The target was a PIN domain-containing protein from a Candidatus Woesearchaeota archaeon, or possibly one domain of it: MNYFFDTYALIELIEGNEQYKKYFSETVITLRDNLAEMYYFLLKTYGEKKALFYCEKFSRIVVDFPLSAISKAMLFRYANKKKKLSYIDSFGYTYALEHDLAFVTGDRAFKGMKNVEIVR

The starting binder was an antibody Fv: VH: EVQLVESGGGLVQPGGSLRLSCAASGYNISEYTTNWVRQAPGKGLEWVGMINPGARYTRYNQKFKDRFTISVDKSKNTLYLQMNSLRAEDTAVYYCARRDSSGSDNAFDYWGQGTLVTVSS VL: DIQMTQSPSSLSASVGDRVTITCRASKTVYDFLAWYQQKPGKAPKLLIYSADKLHSGVPSRFSGSGSGTDFTLTISSLQPEDFATYYCQQNDLSPPTFGQGTKVEIK

Co-folded model of the target and the binder:
């Protein structure tokens, strides 16, 4: 069972959200850009020591987003422009869909989309 | 120089509501995380929740889910704890405490004096 | 939630004694641990952060040690103003959790 965590999911995991315990035994991946957003959030909220600590800890689950995948991600974002999805979420979701991963997010803009688990 | 002052505590009946205030001086509350911590009489310390206005981030102890809300008034440099559906077990001294994310590695470096909430018939 | 367990729950000691208080976490909190002192009717006061770092203005007779799950607060020579309740706190995962406290009383 393979999962893609967006930035919200990474943060909820760090914050000890009990709804995320079921993912501890599962394969979880994310993108470099999600890790960058997580770092910035932790820097603002918890300071540089904690931001660096968790960035290093999660570096092992980062996968590359290939250039060939940009067009699918941006077409998806354009088709859903009224939902005001971020570039990073569009990259993550379309990557997850392409690789038959469950996209784990707290963003209800993804409600009803294929391969989505909304966990808050 | 840094100071936190809680207010708004008092006697309230079960099922009632109360809003506590945490007035900060000597620093800008938007630059720090502020926590609410409570202590029942003769008991230990229990984290209630926190707000970081600059990061637009609020988090609660799930024990208080949907009953307590933390908010901020940046213009008054003041935080609030709105408590609803109060129960006898919510009787406690309520503190606000600043978290120092850089200088003290997220320890709570300044605390107010606390305000007592008594929930009783 | 990460449970923090302090030992002992209370102790009696004399001025000049060496006092040791322990704190155990239910899972690793790395070095994200603080110690607080609380006197009756007063708010807690920060003593130690990052497990072993002395907060500004705290007397050097206080020291902290440990990492992972096992932590110790030591008062090398107890003074009259040190009779209080001491709490450990983990601040790695939300919710931040406190130990149940250790009351240090005059013998």
């Amino acid at each position: 069972m393979n999962y893609f965590f967006d930035t919200y999911a990474l943060i909820e995991l760090i914050e000890g959200n009990e709804q995320y315990k079921k993912y501890f035994s599962e394969t979880v991946i994310t993108l470099r850009d999600n890790l960058a957003e997580m770092y910035y959030f932790l820097l603002k909220t918890y300071g540089e020591k904690k931001a660096l600590f968790y960035c290093e800890k999660f570096s092992r689950i980062v996968v590359d987003f290939p250039l060939s995948a940009i067009s699918k991600a941006m077409l998806f974002r354009y088709a859903n422009k009224k939902k005001k999805l971020s570039y990073i979420d569009s990259f993550g979701y379309t990557y997850a869909l392409e690789h038959d991963l469950a996209f784990v997010t707290g963003d209800r803009a993804f409600k009803g989309m294929k391969n989505v688990e909304i966990v808050r | 120089e840094v100071q936190l002052v809680e207010s708004g505590g008092g006697l309230v009946q079960p099922g009632g509501s109360l809003r506590l205030s945490c007035a900060a001086s000597g620093y800008n509350i938007s630059e720090y995380t502020t926590n609410w911590v409570r202590q029942a009489p003769g008991k230990g310390l229990e984290w209630v929740g926190m707000i970081n206005p600059g990061a637009r981030y609020t988090r609660y102890n799930q024990k208080f889910k949907d009953r307590f809300t933390i908010s901020v008034d940046k213009s008054k440099n003041t935080l609030y704890l709105q408590m609803n559906s109060l129960r006898a077990e919510d009787t406690a001294v309520y503190y606000c405490a600043r978290r120092d994310s850089s200088g003290s590695d997220n320890a709570f470096d300044y605390w107010g004096q606390g305000t007592l909430v008594t929930v009783s018939s | 939630d990460i449970q923090m367990t302090q030992s002992p729950s209370s102790l009696s000691a004399s001025v000049g004694d060496r006092v040791t208080i322990t704190c155990r976490a239910s899972k690793t909190v790395y070095d994200f641990l603080a110690w607080y002192q609380q006197k009756p009717g007063k708010a807690p006061k920060l003593l130690i952060y990052s497990a072993d770092k002395l907060h500004s203005g705290v007397p050097s007779r206080f020291s902290g040690s440990g990492s992972g799950t096992d932590f110790t607060l030591t008062i090398s020579s107890l003074q009259p103003e040190d009779f209080a309740t001491y709490y450990c706190q983990q601040n790695d995962l939300s919710p931040p959790t406190f130990g149940q406290g250790t009351k240090v009383e005059i013998k």

The site was largely helical, running from Glu12 to Glu18 and from Phe41 to Lys57. The heavy chain (HC) mainly faced Glu15 and Lys44 to Tyr46, and the light chain (LC) mainly faced Lys49, Lys50 and Phe53. Binder residues are marked HC or LC and numbered sequentially along each chain; unmarked residues belong to the target. All structures and outcomes were computed, not measured. Each mutant was made from, and compared with, the best design so far, called the reference.

The first mutant combined HC asparagine 52 to histidine, in CDR-H2, with HC arginine 99 to glycine, in CDR-H3. The asparagine had only grazed Lys44 and Thr45, while the arginine had hydrogen-bonded to the Thr45 backbone and rested on Tyr46. The predicted grip tightened, and this mutant became the reference. The histidine bonded to the Lys44 backbone and lay against Thr45, whereas the glycine made no lasting contact and HC Asn106 lost its bond to Tyr46. The histidine's contacts may have outweighed these losses, but neither replacement was tested alone.

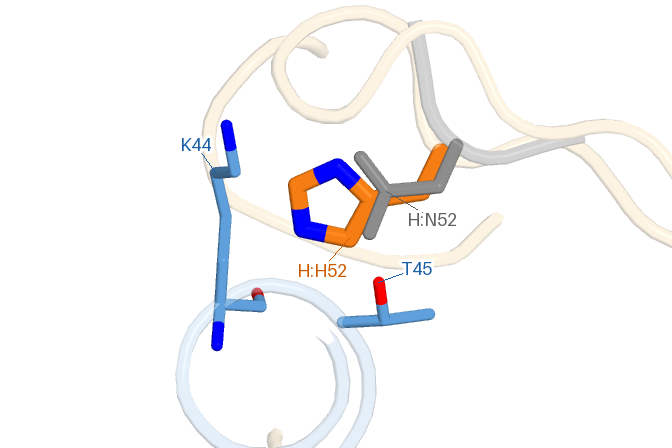
HC asparagine 52 to histidine beside Lys44 and Thr45, with the old side chain gray, the new one orange and target residues blue. Each close-up shows one of several predicted models, with close polar atoms joined by dashes; the text goes by what most predictions agree on, which may be fewer bonds.

HC histidine 52 to tyrosine enlarged the ring that met Lys44 and Thr45. Relative to the reference, predicted binding deteriorated sharply. The tyrosine kept the hydrogen bond and touched both residues, but HC Ala55 came away from Lys44, suggesting that the larger ring crowded the loop.

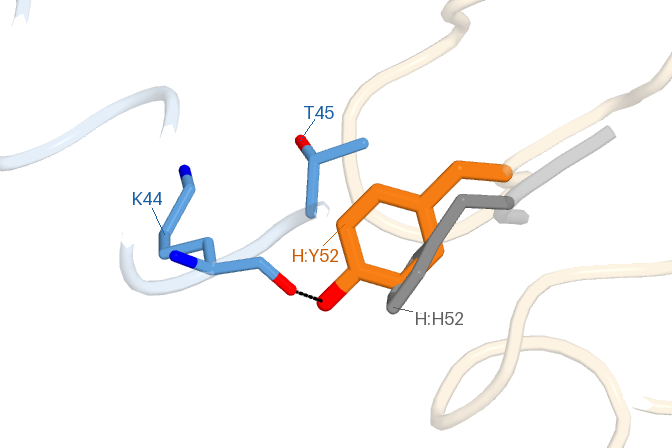
HC histidine 52 to tyrosine, with Lys44 and Thr45.

LC aspartate 31 to lysine reversed a CDR-L1 charge that had formed a salt bridge with Lys49. With this replacement, the target was expected to be held far more weakly. The new lysine found no stable partner, and LC Phe32 lost contact with Lys49. An attraction had probably become a repulsion.

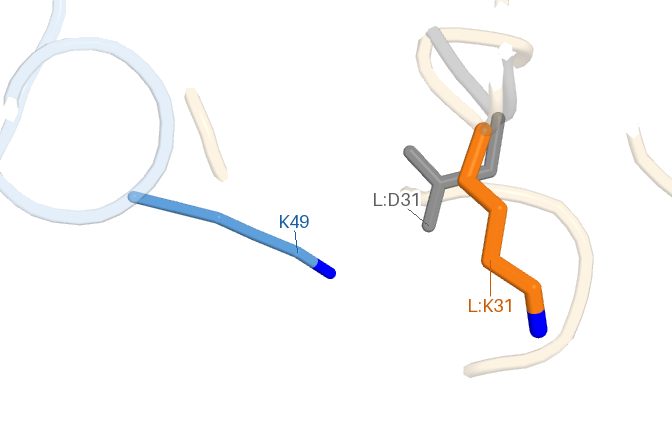
LC aspartate 31 to lysine, with Lys49.

LC lysine 53 to serine, in CDR-L2, was paired with LC asparagine 91 to arginine, in CDR-L3. The lysine had made no persistent contact, and the asparagine had bonded to Lys50 through its own backbone. The modelled grip neither tightened nor loosened appreciably, and the reference stood. The serine also stayed clear of the target, and the arginine kept the backbone bond, which presumably depended little on the side chain.

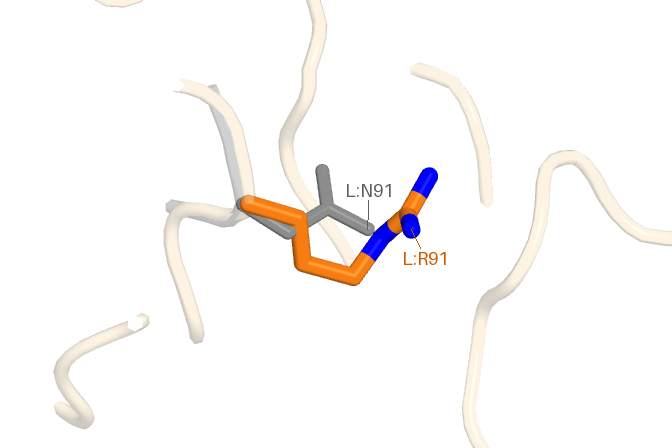
LC asparagine 91 to arginine, with no target residue near enough to be drawn.

LC serine 50 to glycine removed a CDR-L2 side chain that had hydrogen-bonded to Lys49. Predicted binding persisted essentially unchanged, and the serine was kept. The glycine scarcely reached Lys49, and the like charge of LC Lys53 came near it. The lost bond seemed to contribute little, perhaps because water could replace it.

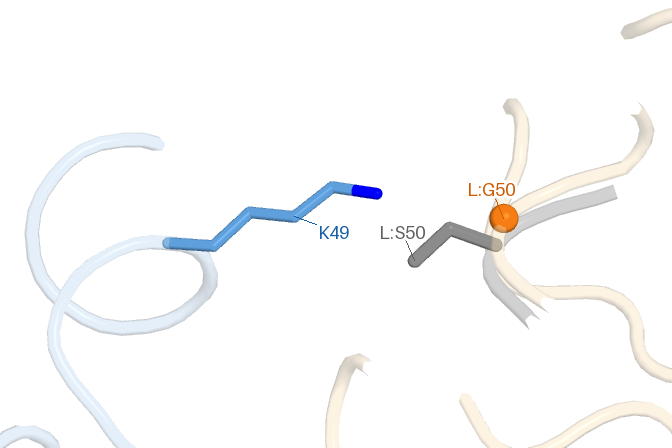
LC serine 50 to glycine, with Lys49.

LC phenylalanine 32 to leucine replaced a CDR-L1 ring that had lain against Lys49, Lys50 and Phe53. The target was predicted to be held much more weakly. The leucine still met both lysines but not Phe53, and LC Tyr30 lost its hydrogen bond to Lys57. A broad aromatic face appeared necessary to span this patch.

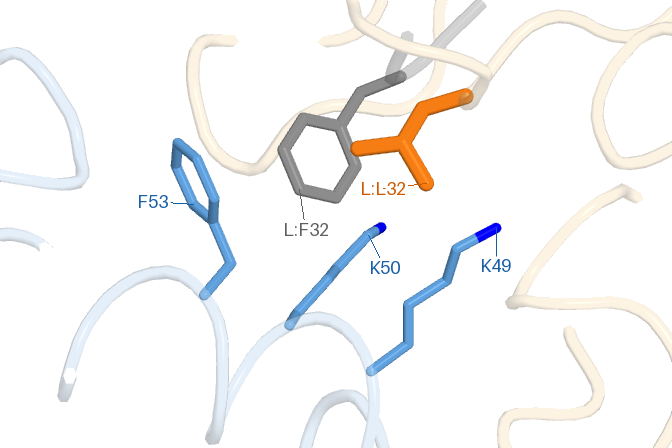
LC phenylalanine 32 to leucine, with Lys49, Lys50 and Phe53.

HC asparagine 106 to methionine altered a CDR-H3 residue resting on Tyr46. The computed grip stayed about the same, leaving the reference in place. The methionine rested on Tyr46 too, so its greater hydrophobicity apparently added little.

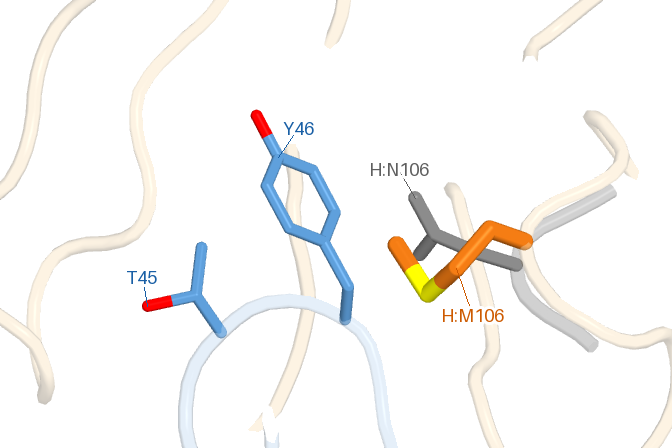
HC asparagine 106 to methionine, with Thr45 and Tyr46.

HC tyrosine 57 to histidine shortened a CDR-H2 side chain that had hydrogen-bonded to Glu15 and pressed against both it and Phe41. Predicted binding improved, and the mutant became the new reference. The histidine preserved these contacts, while HC Ala55 reached Thr45 and HC Arg59 gave up its salt bridge with Glu12 but gained hydrogen bonds to Tyr46 and the Glu15 backbone. The smaller ring may have let its neighbours settle closer.

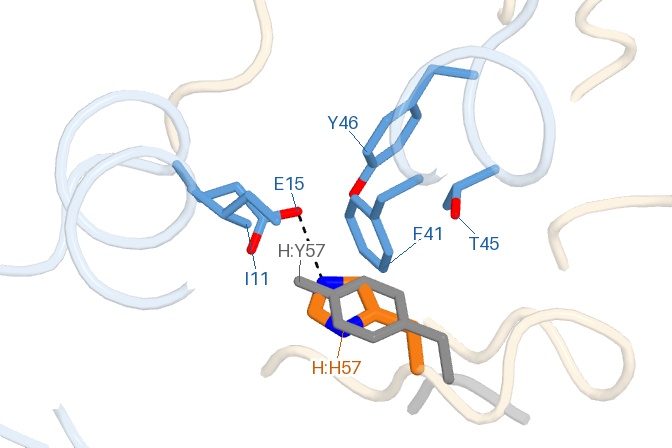
HC tyrosine 57 to histidine, with Ile11, Glu15, Phe41, Thr45 and Tyr46.

HC alanine 55 to aspartate put a charge where a methyl group had touched Lys44 and Thr45. The target was expected to be held far more weakly. Although the aspartate formed a salt bridge with Lys44, HC His52 lost its bond to the Lys44 backbone and its contact with Thr45, and HC Met50 left Tyr46. The new ion pair seemed to come at the cost of the loop's close fit.

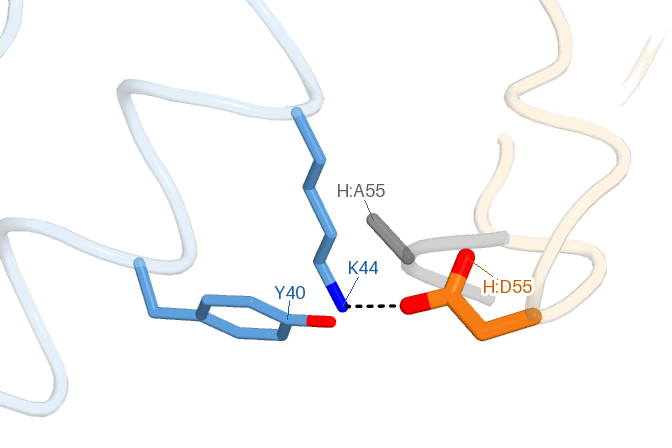
HC alanine 55 to aspartate, with Tyr40 and Lys44, the old binder laid onto the new pose.

LC tyrosine 30 to lysine changed a CDR-L1 residue that had leaned on Phe53 and hydrogen-bonded to Lys57. The predicted grip loosened. The lysine still touched Phe53, but the bond to Lys57 disappeared and several HC contacts shifted. A positive charge was probably a poor substitute for an aromatic ring on this lysine-rich surface.

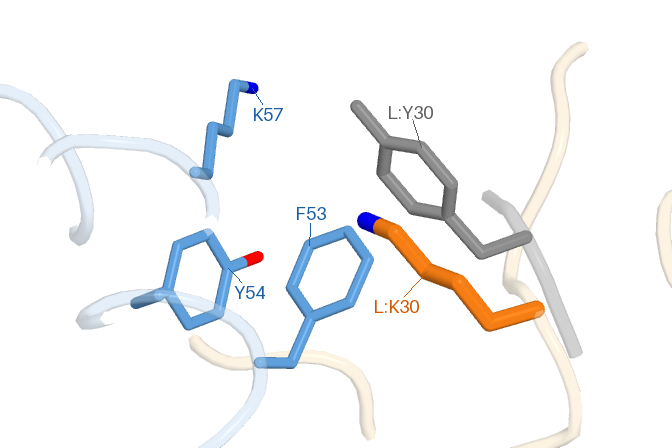
LC tyrosine 30 to lysine, with Phe53, Tyr54 and Lys57.

HC histidine 52 to proline returned to the residue that bonded to the Lys44 backbone and lay against Thr45. Modelled binding deteriorated greatly. The proline touched Thr45 but could not donate a hydrogen bond; HC Ala55 also lost its contacts, and HC His57 its bond to Glu15. Taken with the tyrosine mutant, this suggested that the position needed both a donor and a compact shape.

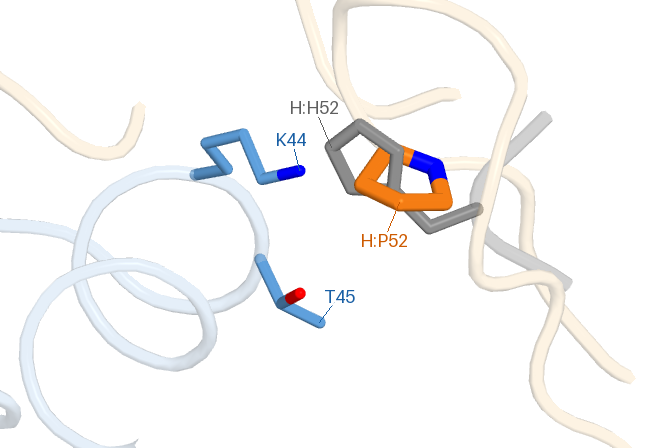
HC histidine 52 to proline, with Lys44 and Thr45.

HC arginine 59 to tryptophan exchanged a CDR-H2 residue that had lain along Glu15, formed a salt bridge with it, and hydrogen-bonded to its backbone and to Tyr46. The target was predicted to be held much more weakly. The tryptophan kept the packing and backbone bond at Glu15 but lost the salt bridge and the bond to Tyr46, implying that bulk could not substitute for the charged group.

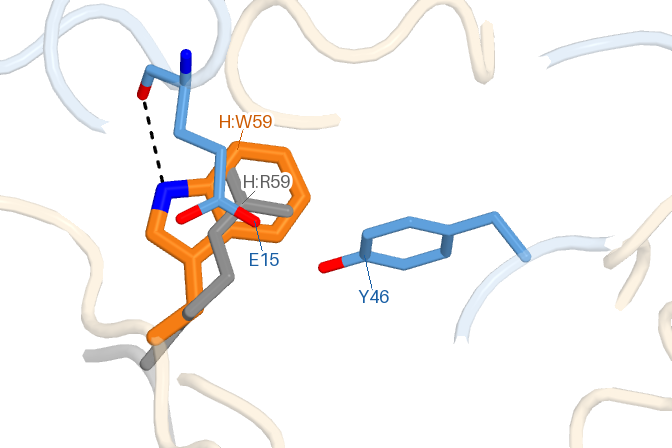
HC arginine 59 to tryptophan, with Glu15 and Tyr46.

HC arginine 59 to alanine truncated the same partner of Glu15 and Tyr46. The computed grip loosened, though less than with tryptophan. The alanine hardly reached Glu15, and a new contact between HC Gln62 and Glu18 did not make up the difference. Both results pointed to a need for the arginine's charge and reach, with a rigid, bulky ring perhaps imposing a further penalty.

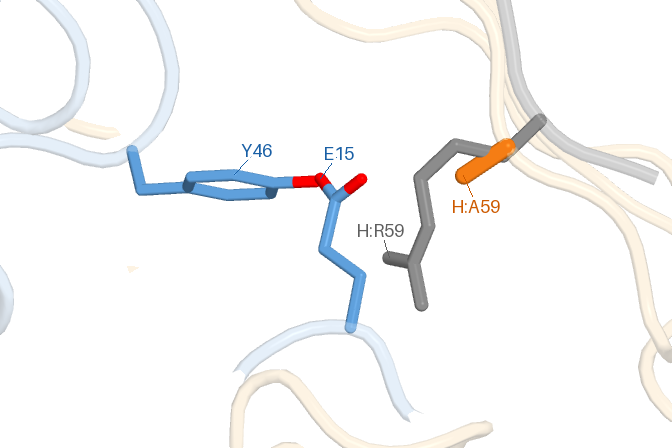
HC arginine 59 to alanine, with Glu15 and Tyr46.

LC phenylalanine 32 to tryptophan widened the ring covering Lys49, Lys50 and Phe53. Predicted binding remained much as before, and the phenylalanine was kept. The tryptophan covered the same residues, although HC Asp105 lost a salt bridge with Lys50 and LC Ser50 its bond to Lys49. An aromatic face again seemed to be what mattered, with no net benefit from extra size.

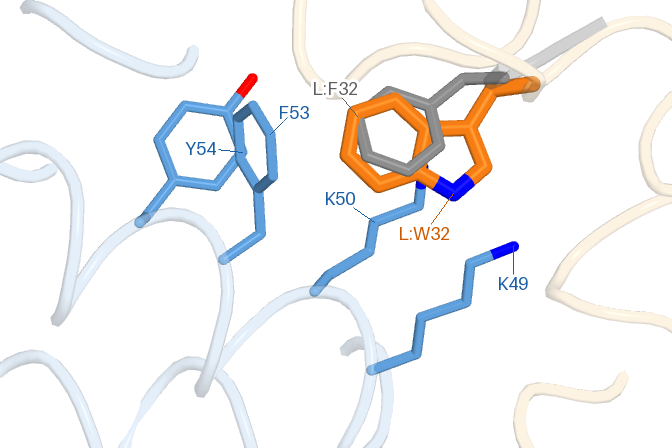
LC phenylalanine 32 to tryptophan, with Lys49, Lys50, Phe53 and Tyr54.

LC serine 94 to leucine lengthened a CDR-L3 residue that, in the reference, only brushed Ile14, Glu15 and Gly16. The target was expected to be held more tightly, and the replacement was adopted. The leucine lay against Glu15 and formed a backbone-to-backbone hydrogen bond with it, restoring contacts seen in the starting design. HC Gly54 bonded to Lys44 and HC Arg59 regained Glu12, though some other CDR-H2 contacts lapsed. The larger nonpolar side chain may have steadied CDR-L3 against the target.

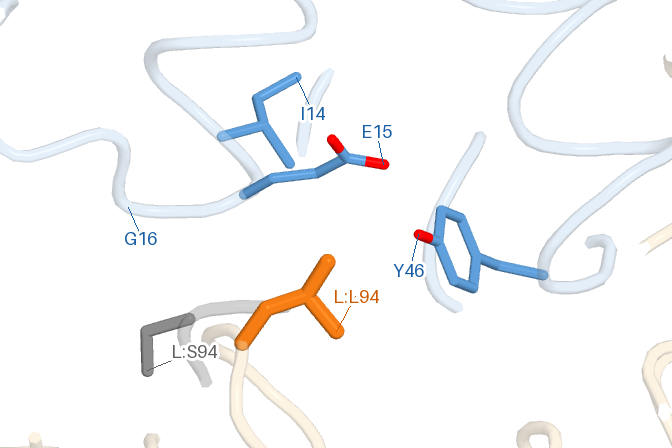
LC serine 94 to leucine, with Ile14, Glu15, Gly16 and Tyr46.

This mutant was the best design overall, with a confidently modelled interface and far better predicted binding than the start. It carried HC His52, HC His57, HC Gly99 and LC Leu94: VH: EVQLVESGGGLVQPGGSLRLSCAASGYNISEYTTNWVRQAPGKGLEWVGMIHPGARHTRYNQKFKDRFTISVDKSKNTLYLQMNSLRAEDTAVYYCARGDSSGSDNAFDYWGQGTLVTVSS VL: DIQMTQSPSSLSASVGDRVTITCRASKTVYDFLAWYQQKPGKAPKLLIYSADKLHSGVPSRFSGSGSGTDFTLTISSLQPEDFATYYCQQNDLLPPTFGQGTKVEIK

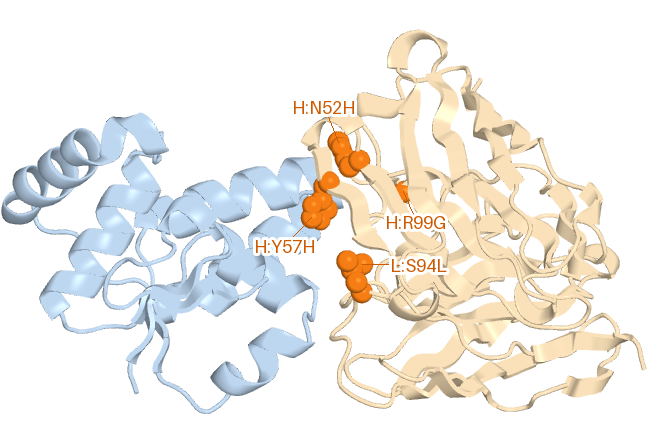
The final complex, with the target pale blue, the binder pale orange and side chains that differ from the start as orange spheres.

The predictions favored a compact CDR-H2, with a small hydrogen-bonding ring at HC 52 for the Lys44 backbone, alanine at HC 55, and histidine at HC 57 between Glu15 and Phe41. The acidic patch of Glu12 and Glu15 was best met by arginine at HC 59, with leucine alongside at LC 94. The lysine-rich face favored an acid at LC 31 for Lys49, an aromatic ring at LC 32 reaching Phe53, and tyrosine at LC 30 for Phe53 and Lys57. LC 50, LC 53, LC 91 and HC 106 tolerated the replacements tried. The predictions argued against positive charge at LC 30 or LC 31, losing the ring at LC 32 or the arginine at HC 59, and disturbing CDR-H2 with excess bulk, a proline or an added acid, even one that gained a salt bridge.